# Mutating a nanobody against a Rhizobium DUF6950 protein

The target is a DUF6950 family protein from an unclassified Rhizobium.

Target sequence: MGGSIVSRAGWPDDWRSRLIRFLESRERAGFEWGSRDCFLMVADAVMAMTDRDPAAELRGRYRTETGAARMLRSAGCADMRDAALILFRAIDVVDATCGTIGLIEQDGRWSLGIFCGSYFYVQSSLGLGILPRSAAALAFEVI

Starting nanobody, with both chains numbered sequentially: EVQLVESGGGLVQAGGSLRLSCVASGIEIDSHQFAWYRQPPGNERDWVATITPSIAIYADSVKGRFTVSRDNAKNTLYLQMNSLEPEDTATYYCWDVNDKIWGQGTLVTVSS

Predicted complex (target, then binder):
């Protein structure tokens, strides 16, 4: 049997509901380096869906922008695009579905987000930014 | 009641510039997300740009030519449109993403 016949086979049965509840809980939760930044918002979403924390080795090890940049460099990454390529499996953006990870580019910077329903969610200063799906330039499946 | 009123549309020659305004009432815009959409004649509404308190992002067709901004003190959103092309001809709408409210639209016509 193909061991990955369902790329999400090990996920809780209610993973979609977990993601929806997580996003609702963060709708107005403001940005904070080291707790509610773009990377950790996505990591928390993945943890809600899968019970696995992709940020386990980094969580709690930075509280500032400079600290976050240092963590990226120590992992061999120049930016969030490099980090996404290490943590997740790249897929075609047209194949993105609920629970798919994505990247937006703004002013030469890459930010992580997550697809759900008709929208693409990113961490913004005063809560989650809710963008059209077409705003995402790249997509990744959680593995 | 939340209301959005667009203005600043009109006729402009190709290569020209125009600034659209969207004045909000019934809310403070500083914590809300807004988007600009456009509806070319005979077509569906197309996404143009979205602005949140900290993010501004654009459709590929307008990147580098259009800039979205906000002035919280005036409770107003702006869409600066430069290097306009005939294909930019459309009715432009602002959209409050949080409250799901459309403005009435303002027509932009770009002549060759």
């Amino acid at each position: 049997m193909g061991g990955s016949i369902v790329s999400r086979a090990g996920w809780p049965d209610d993973w979609r509901s977990r993601l929806i509840r997580f996003l609702e809980s963060r709708e107005r939760a403001g940005f904070e380096w080291g707790s509610r930044d773009c990377f950790l918002m996505v990591a928390d979403a993945v943890m809600a869906m899968t019970d696995r924390d992709p940020a386990a080795e980094l969580r709690g090890r930075y509280r500032t922008e400079t600290g976050a940049a240092r963590m990226l460099r120590s992992a061999g990454c120049a930016d969030m695009r490099d980090a996404a390529l290490i943590l997740f499996r790249a897929i075609d953006v047209v194949d993105a579905t609920c629970g798919t990870i994505g990247l937006i580019e703004q002013d030469g910077r890459w930010s992580l987000g997550i697809f759900c329903g008709s929208y693409f969610y990113v961490q913004s200063s005063l809560g989650l930014g809710i963008l059209p799906r077409s705003a995402a330039a790249l997509a990744f499946e959680v593995i | 009641e939340v209301q959005l009123v667009e203005s600043g549309g009109g006729l402009v020659q190709a290569g020209g510039s125009l600034r659209l305004s969207c004045v909000a009432s019934g809310i403070e815009i500083d914590s809300h997300q807004f988007a600009w959409y456009r509806q070319p004649p005979g077509n569906e509404r197309d996404w143009v740009a979205t602005i949140t308190p900290s993010i501004a992002i654009y459709a590929d067709s307008v990147k580098g030519r259009f800039t979205v901004s906000r002035d919280n003190a005036k409770n107003t959103l702006y869409l600066q449109m430069n290097s306009l092309e005939p294909e930019d001809t459309a009715t432009y709408y602002c959209w409050d993403v949080n409250d799901k409210i459309w403005g009435q639209g303002t027509l932009v016509t770009v002549s060759s």

Every structure here, and every judgment that a mutation strengthens, weakens or preserves binding, comes from computation rather than measurement.

## CDR2 and the neighboring CDR1 and CDR3 positions

The first trial makes P53L and I57L in the binder's CDR2, where P53 rests on target L126 and I57 on target I104, L131 and A135. It seems that the pair, placed in the starting design, is unfavorable to predicted binding. The variant has no reliable docked pose, so neither mutation can be singled out, and the start remains the baseline.

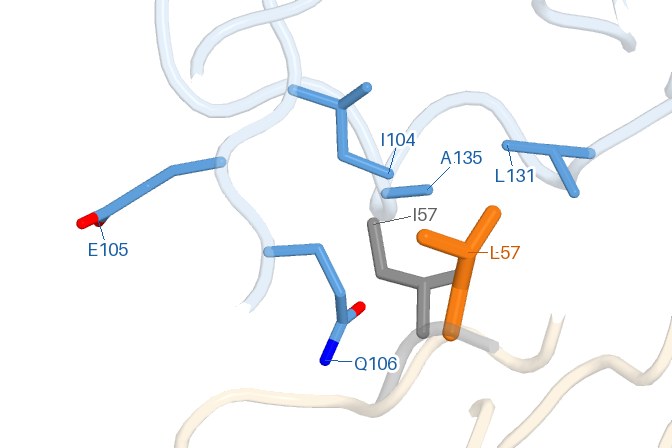
I57L near target I104, L131 and A135, with the old side chain gray, the new one orange and target residues blue. Each close-up shows one of several predicted models, with close polar atoms joined by dashes; the text goes by what most predictions agree on, which may be fewer bonds.

Next come I55N and A56K. Binder I55 lies against target V122 and S124, while the backbone of A56 hydrogen-bonds to target Q106. Binding drops, per the model, and the complex becomes uncertain. Both mutations make the loop more polar, but their effects cannot be separated.

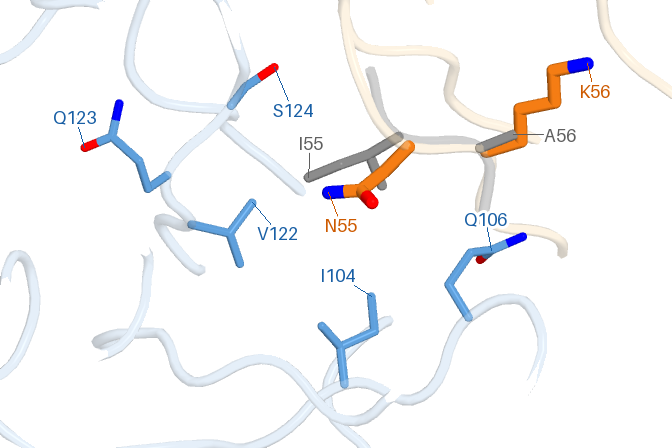
I55N and A56K near target Q106, V122 and S124.

The third trial combines T52I, I55V and, in CDR3, V97T. Binder T52 hydrogen-bonds to target S124, I55 touches V122 and S124, and V97 just grazes I130. Against the baseline, the trio likely ties on predicted binding and is not kept. I52 only brushes the target, V55 makes no lasting contact, and binder S54 loses its hold on target S124 and S125, while T97 settles onto I130. That gain may offset the losses, though the contacts hardly explain a tie.

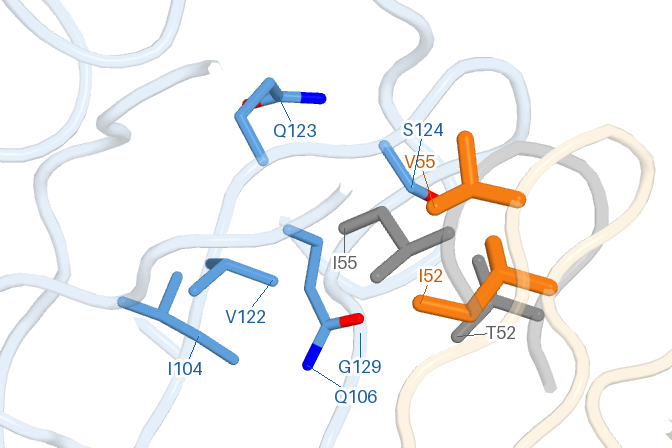
I55V and T52I near target V122, S124 and G129.

Q33V in CDR1 is paired with N98Y in CDR3. Binder Q33 hydrogen-bonds to the backbone of target L128 and I130 and leans on G129 and I130; N98 has no consistent partner. This variant is predicted to bind worse, and no pose can be trusted. Valine cannot supply the amide's hydrogen bonds to that strand, a plausible cost, although the tyrosine may share the blame.

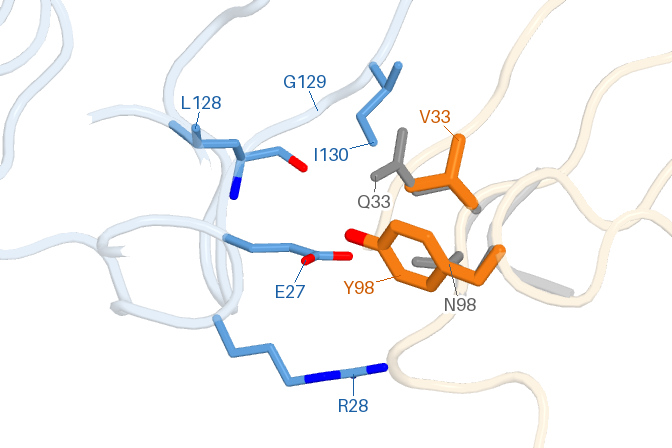
Q33V and N98Y laid onto the earlier design's pose, with target R28, L128, G129 and I130.

Back in CDR2, T50V, T52Q and A56Q alter the residues that sit on target L131, bond to S124 and reach Q106 through the backbone, respectively. The model's output for the three is impaired binding. With the docking unresolved, there are no contacts to show which mutation matters.

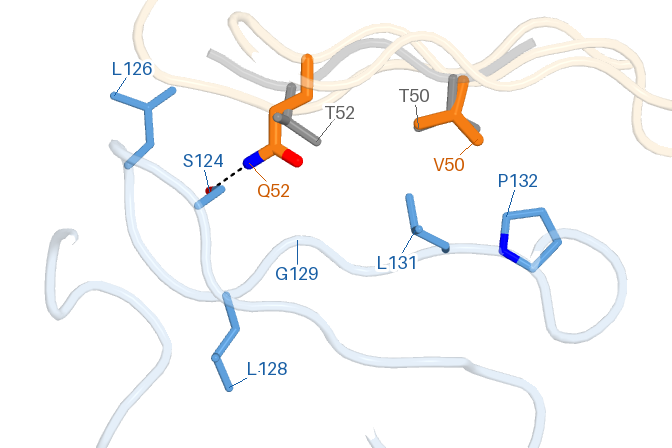
T52Q and T50V near target S124, G129 and L131.

T50V is then made alone, replacing the hydroxyl of the threonine on target L131 with a methyl. It seems unfavorable to predicted binding, again leaving no dependable pose, so it could account for the previous result by itself. Valine is nearly the same shape and ought to suit a leucine. The hydroxyl may therefore have a structural role that the target contacts do not reveal.

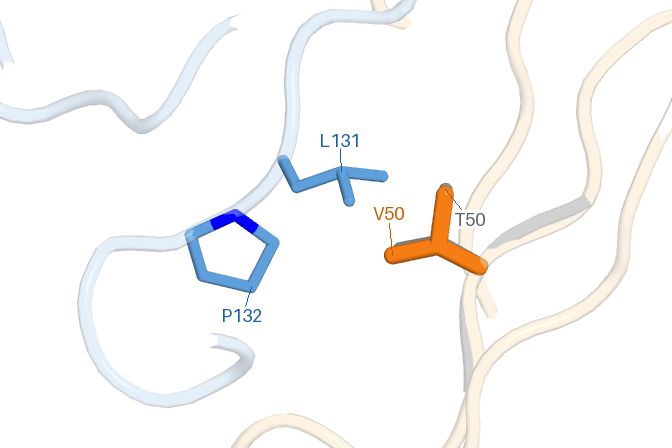
T50V laid onto the earlier design's pose, beside target L131 and P132.

V97I lengthens the CDR3 side chain that grazes target I130. Modelled binding drops, and the nanobody finds no convincing placement. Since the valine-sized threonine was accommodated in the third trial, there may be little room for an extra carbon.

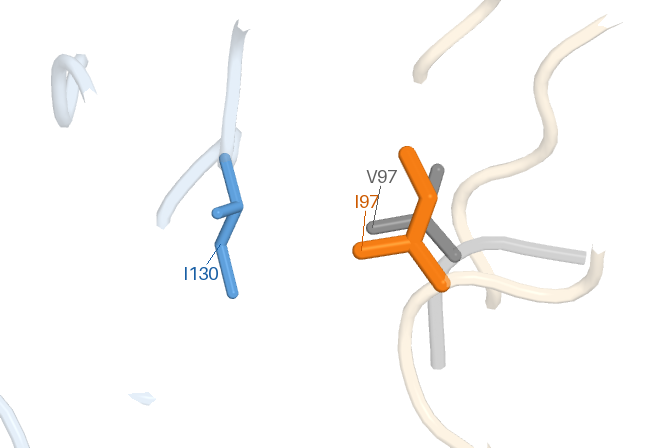
V97I beside target I130.

## CDR2 positions 53 to 56 and the adjacent CDR1

P53G removes the proline ring that rests on target L126. Against the baseline, it likely wins on predicted binding by a wide margin, and it becomes the new baseline. G53 only skims S125 and L126, binder S54 gives up its hydrogen bonds to target S124 and S125, and Q33 no longer packs against I130. Those losses cannot explain the gain. My inference is that glycine lets the loop adopt a backbone shape that proline restricts.

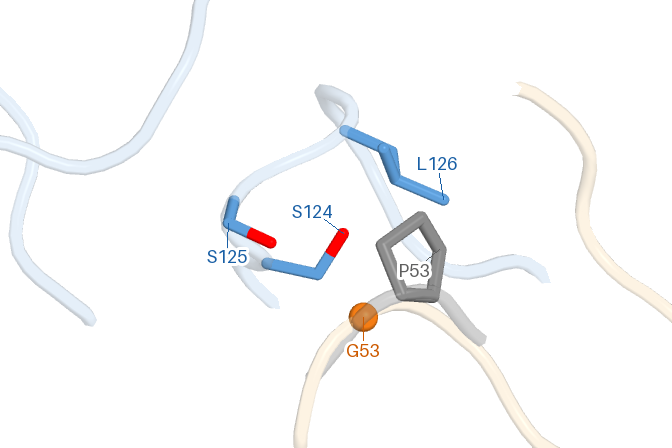
P53G near target S124, S125 and L126.

I55N is now made by itself, at an isoleucine whose remaining contact is target S124. The variant is predicted to bind much worse, with no credible pose. With its present neighbors, the loop may depend on isoleucine's nonpolar bulk and be unable to position an amide usefully.

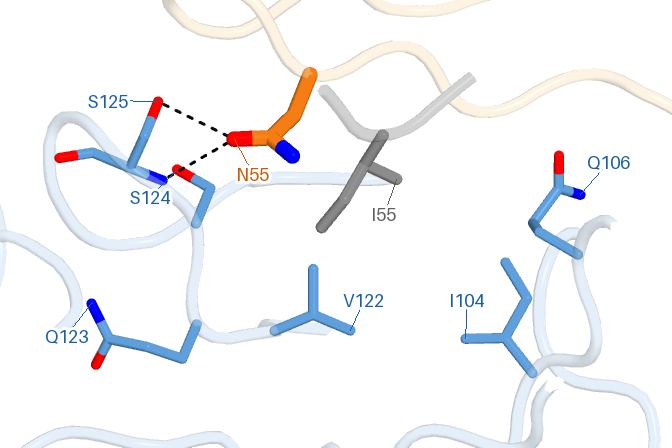
I55N near target Q106, V122, S124 and S125.

The next trial makes I55Y and A56S, changing the isoleucine on target S124 and the alanine whose backbone bonds to Q106. The model reports impaired binding. Y55 reaches V122 and hydrogen-bonds to target S111, binder S54 gains a backbone bond to S125, and I57 picks up L131. However, S56 barely reaches Q106, the S54 backbone lets go of it, and binder T52 loses its bond to S124. The new contacts apparently do not repay the disturbed hydrogen bonding.

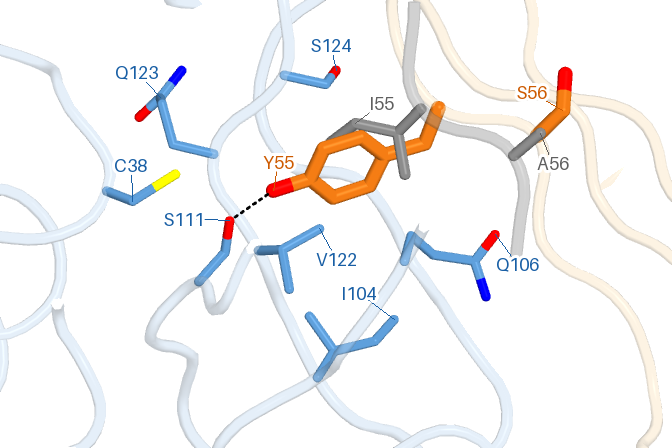
I55Y and A56S near target Q106, S111, V122 and S124.

S31D, at a CDR1 serine that brushes target R28 and L126, is combined with I55N at the S124 contact. The pair seems strongly unfavorable to predicted binding, and the pose is undetermined. An aspartate might in principle pair with R28, but it brings no evident rescue, and I55N alone suffices to explain the drop.

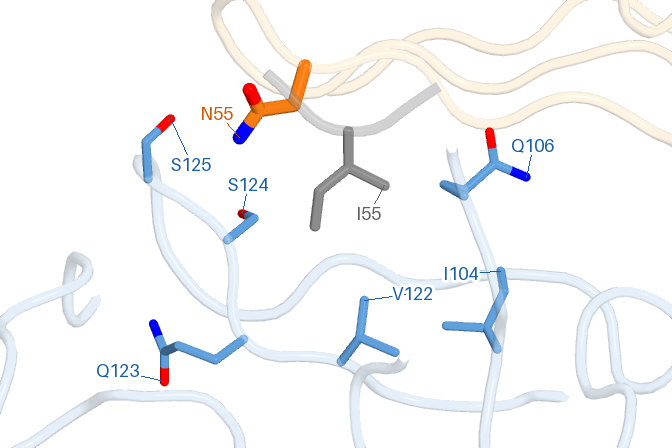
I55N near target Q106, V122 and S124.

I55F puts a nonpolar ring in place of the isoleucine on target S124. Binding falls, per the model. F55 spreads over Q106, V122 and S124, and binder I57 gains L131, but the S54 backbone loses its bond to target Q106. The tyrosine variant lost that same bond, suggesting that a ring at 55 displaces the loop.

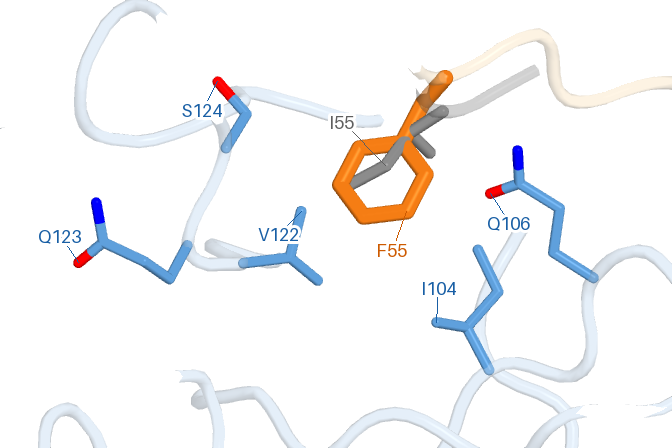
I55F near target Q106, V122 and S124.

S54D changes the serine whose backbone hydrogen-bonds to target Q106. Against the baseline, it likely wins on computed binding and is carried forward. D54 keeps that bond and adds one from its side chain to the backbone of target S125. A short carboxylate is a good acceptor for a backbone NH, and may help fasten the two loops together.

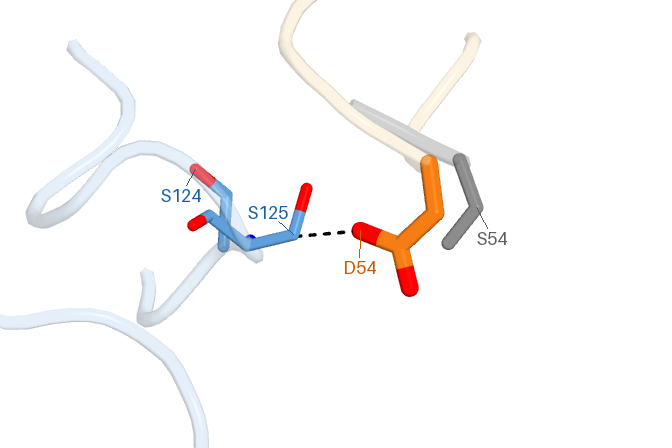
S54D beside target S124 and S125.

D30S in CDR1 comes with A56M in CDR2. Binder D30 only skims target L126, and A56 by now only skims Q106. The variant is predicted to bind better, and both mutations enter the baseline. S30 remains marginal, the M56 backbone bonds to Q106, and binder V97 closes onto target I130, while D54 loses its bond to the S125 backbone. No methionine side-chain packing appears, so a small reseating of the binder may be responsible, with neither mutation individually credited.

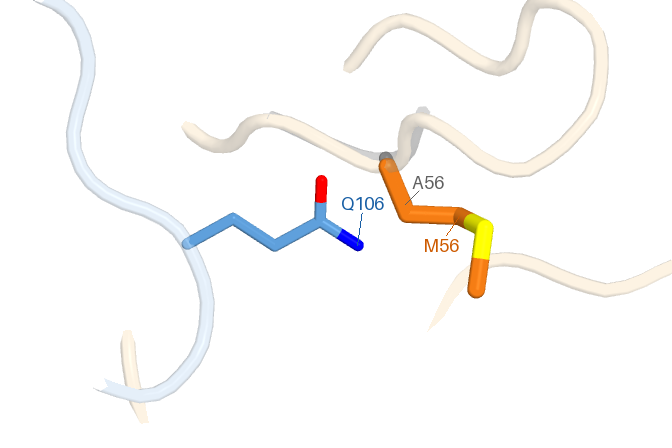
A56M beside target Q106.

## CDR2 positions 54 to 57 and the target strands

I57Y enlarges a binder side chain that currently rests on target I104 alone. The model's output is impaired binding. Y57 covers I104, Q106, V122 and L131, but binder I55 shifts from target S124 to Q106, and the D54 backbone loses its bond to Q106. The ring finds a broad surface, yet in this loop it may crowd I55, or its hydroxyl may be poorly accommodated.

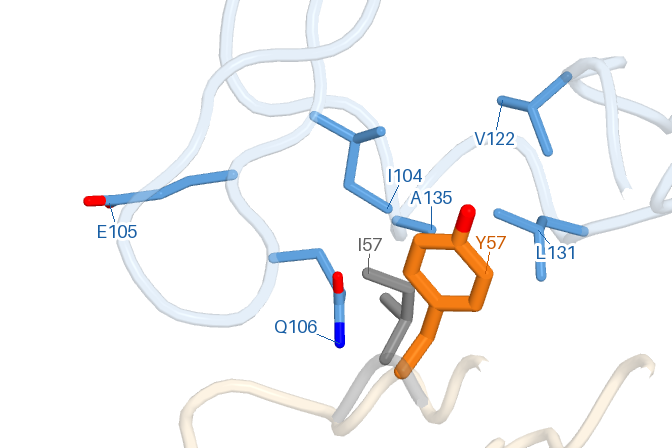
I57Y near target I104, Q106, V122 and L131.

I55N, M56K and I57F are made together. Binder I55 lies on target V122 and S124, the M56 backbone bonds to Q106, and I57 touches I104. The combination seems favorable to predicted binding and becomes the baseline. F57 covers I104, Q106, V122 and L131, while N55 nestles against Q106 and S124 and hydrogen-bonds to Q106 and the S125 backbone. Binder D54 trades its backbone bond to Q106 for one to S125, against which it also packs; K56 hardly touches the target.

No single mutation can take the credit, and I55N alone was strongly unfavorable in an earlier baseline. Plausibly, phenylalanine now covers the hydrophobic patch, freeing the smaller, polar N55 to bridge Q106 and S125, though the intervening changes at 30 and 54 could also matter.

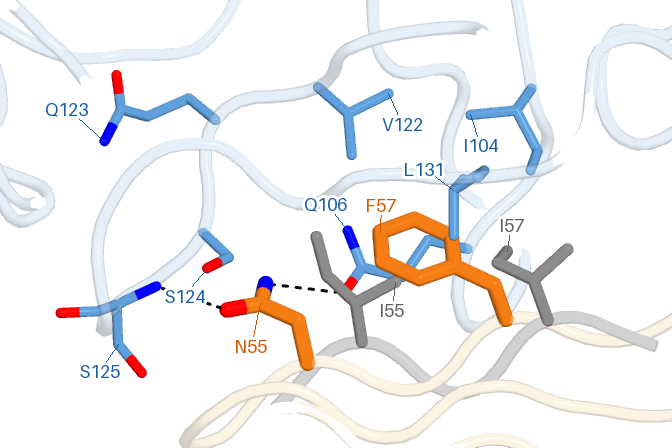
I55N and I57F near target I104, Q106, V122, S124, S125 and L131.

D54T replaces the aspartate that lies against target S125 and bonds to it through the backbone. Binding holds steady, per the model, so D54 stays. T54 preserves the backbone bond and adds a side-chain bond to S125, suggesting that a short polar residue suffices here without a negative charge.

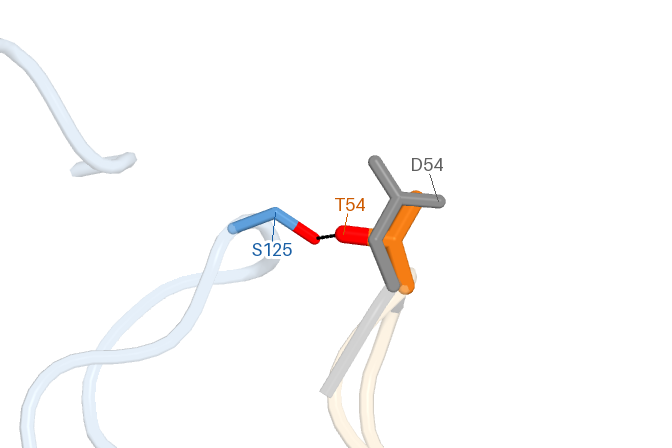
D54T beside target S125.

## The interface as a whole

The best design carries D30S, P53G, S54D, I55N, A56K and I57F. It is predicted to bind far better than the start, with a confidently modelled interface.

Final sequence: EVQLVESGGGLVQAGGSLRLSCVASGIEISSHQFAWYRQPPGNERDWVATITGDNKFYADSVKGRFTVSRDNAKNTLYLQMNSLEPEDTATYYCWDVNDKIWGQGTLVTVSS

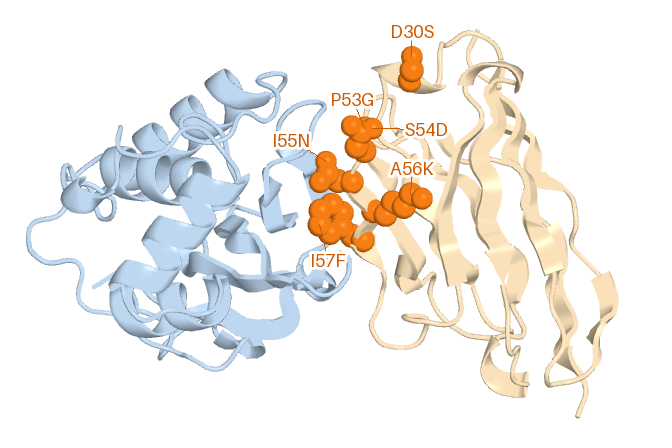
The final complex, with the target pale blue, the binder pale orange and the side chains that differ from the start as orange spheres.

The predictions favor a binder whose CDR2 carries most of the interface. Glycine at 53 gives the clearest gain, probably through loop shape. Along the target's polar Q106, S124 and S125, they favor short hydrogen-bonding residues: T52, aspartate or threonine at 54, and N55. That asparagine is supported only in the final setting, alongside K56 and F57, with the phenylalanine covering target I104, V122 and L131. Position 56 has contributed mainly through its backbone.

Around this loop, the modelled binder keeps the Q33 amide on the backbone of target L128 and I130, T50 on L131 and a compact V97 on I130. In the framework, W47 rests on target P132 and A135, and K63 forms a salt bridge with target E105, though neither was mutated.

The predictions argue against valine at 50, isoleucine at 97, rings at 55, and either N55 or Y57 introduced alone. Above all, they disfavor extra packing bought at the expense of the loop's hydrogen bonding to target Q106.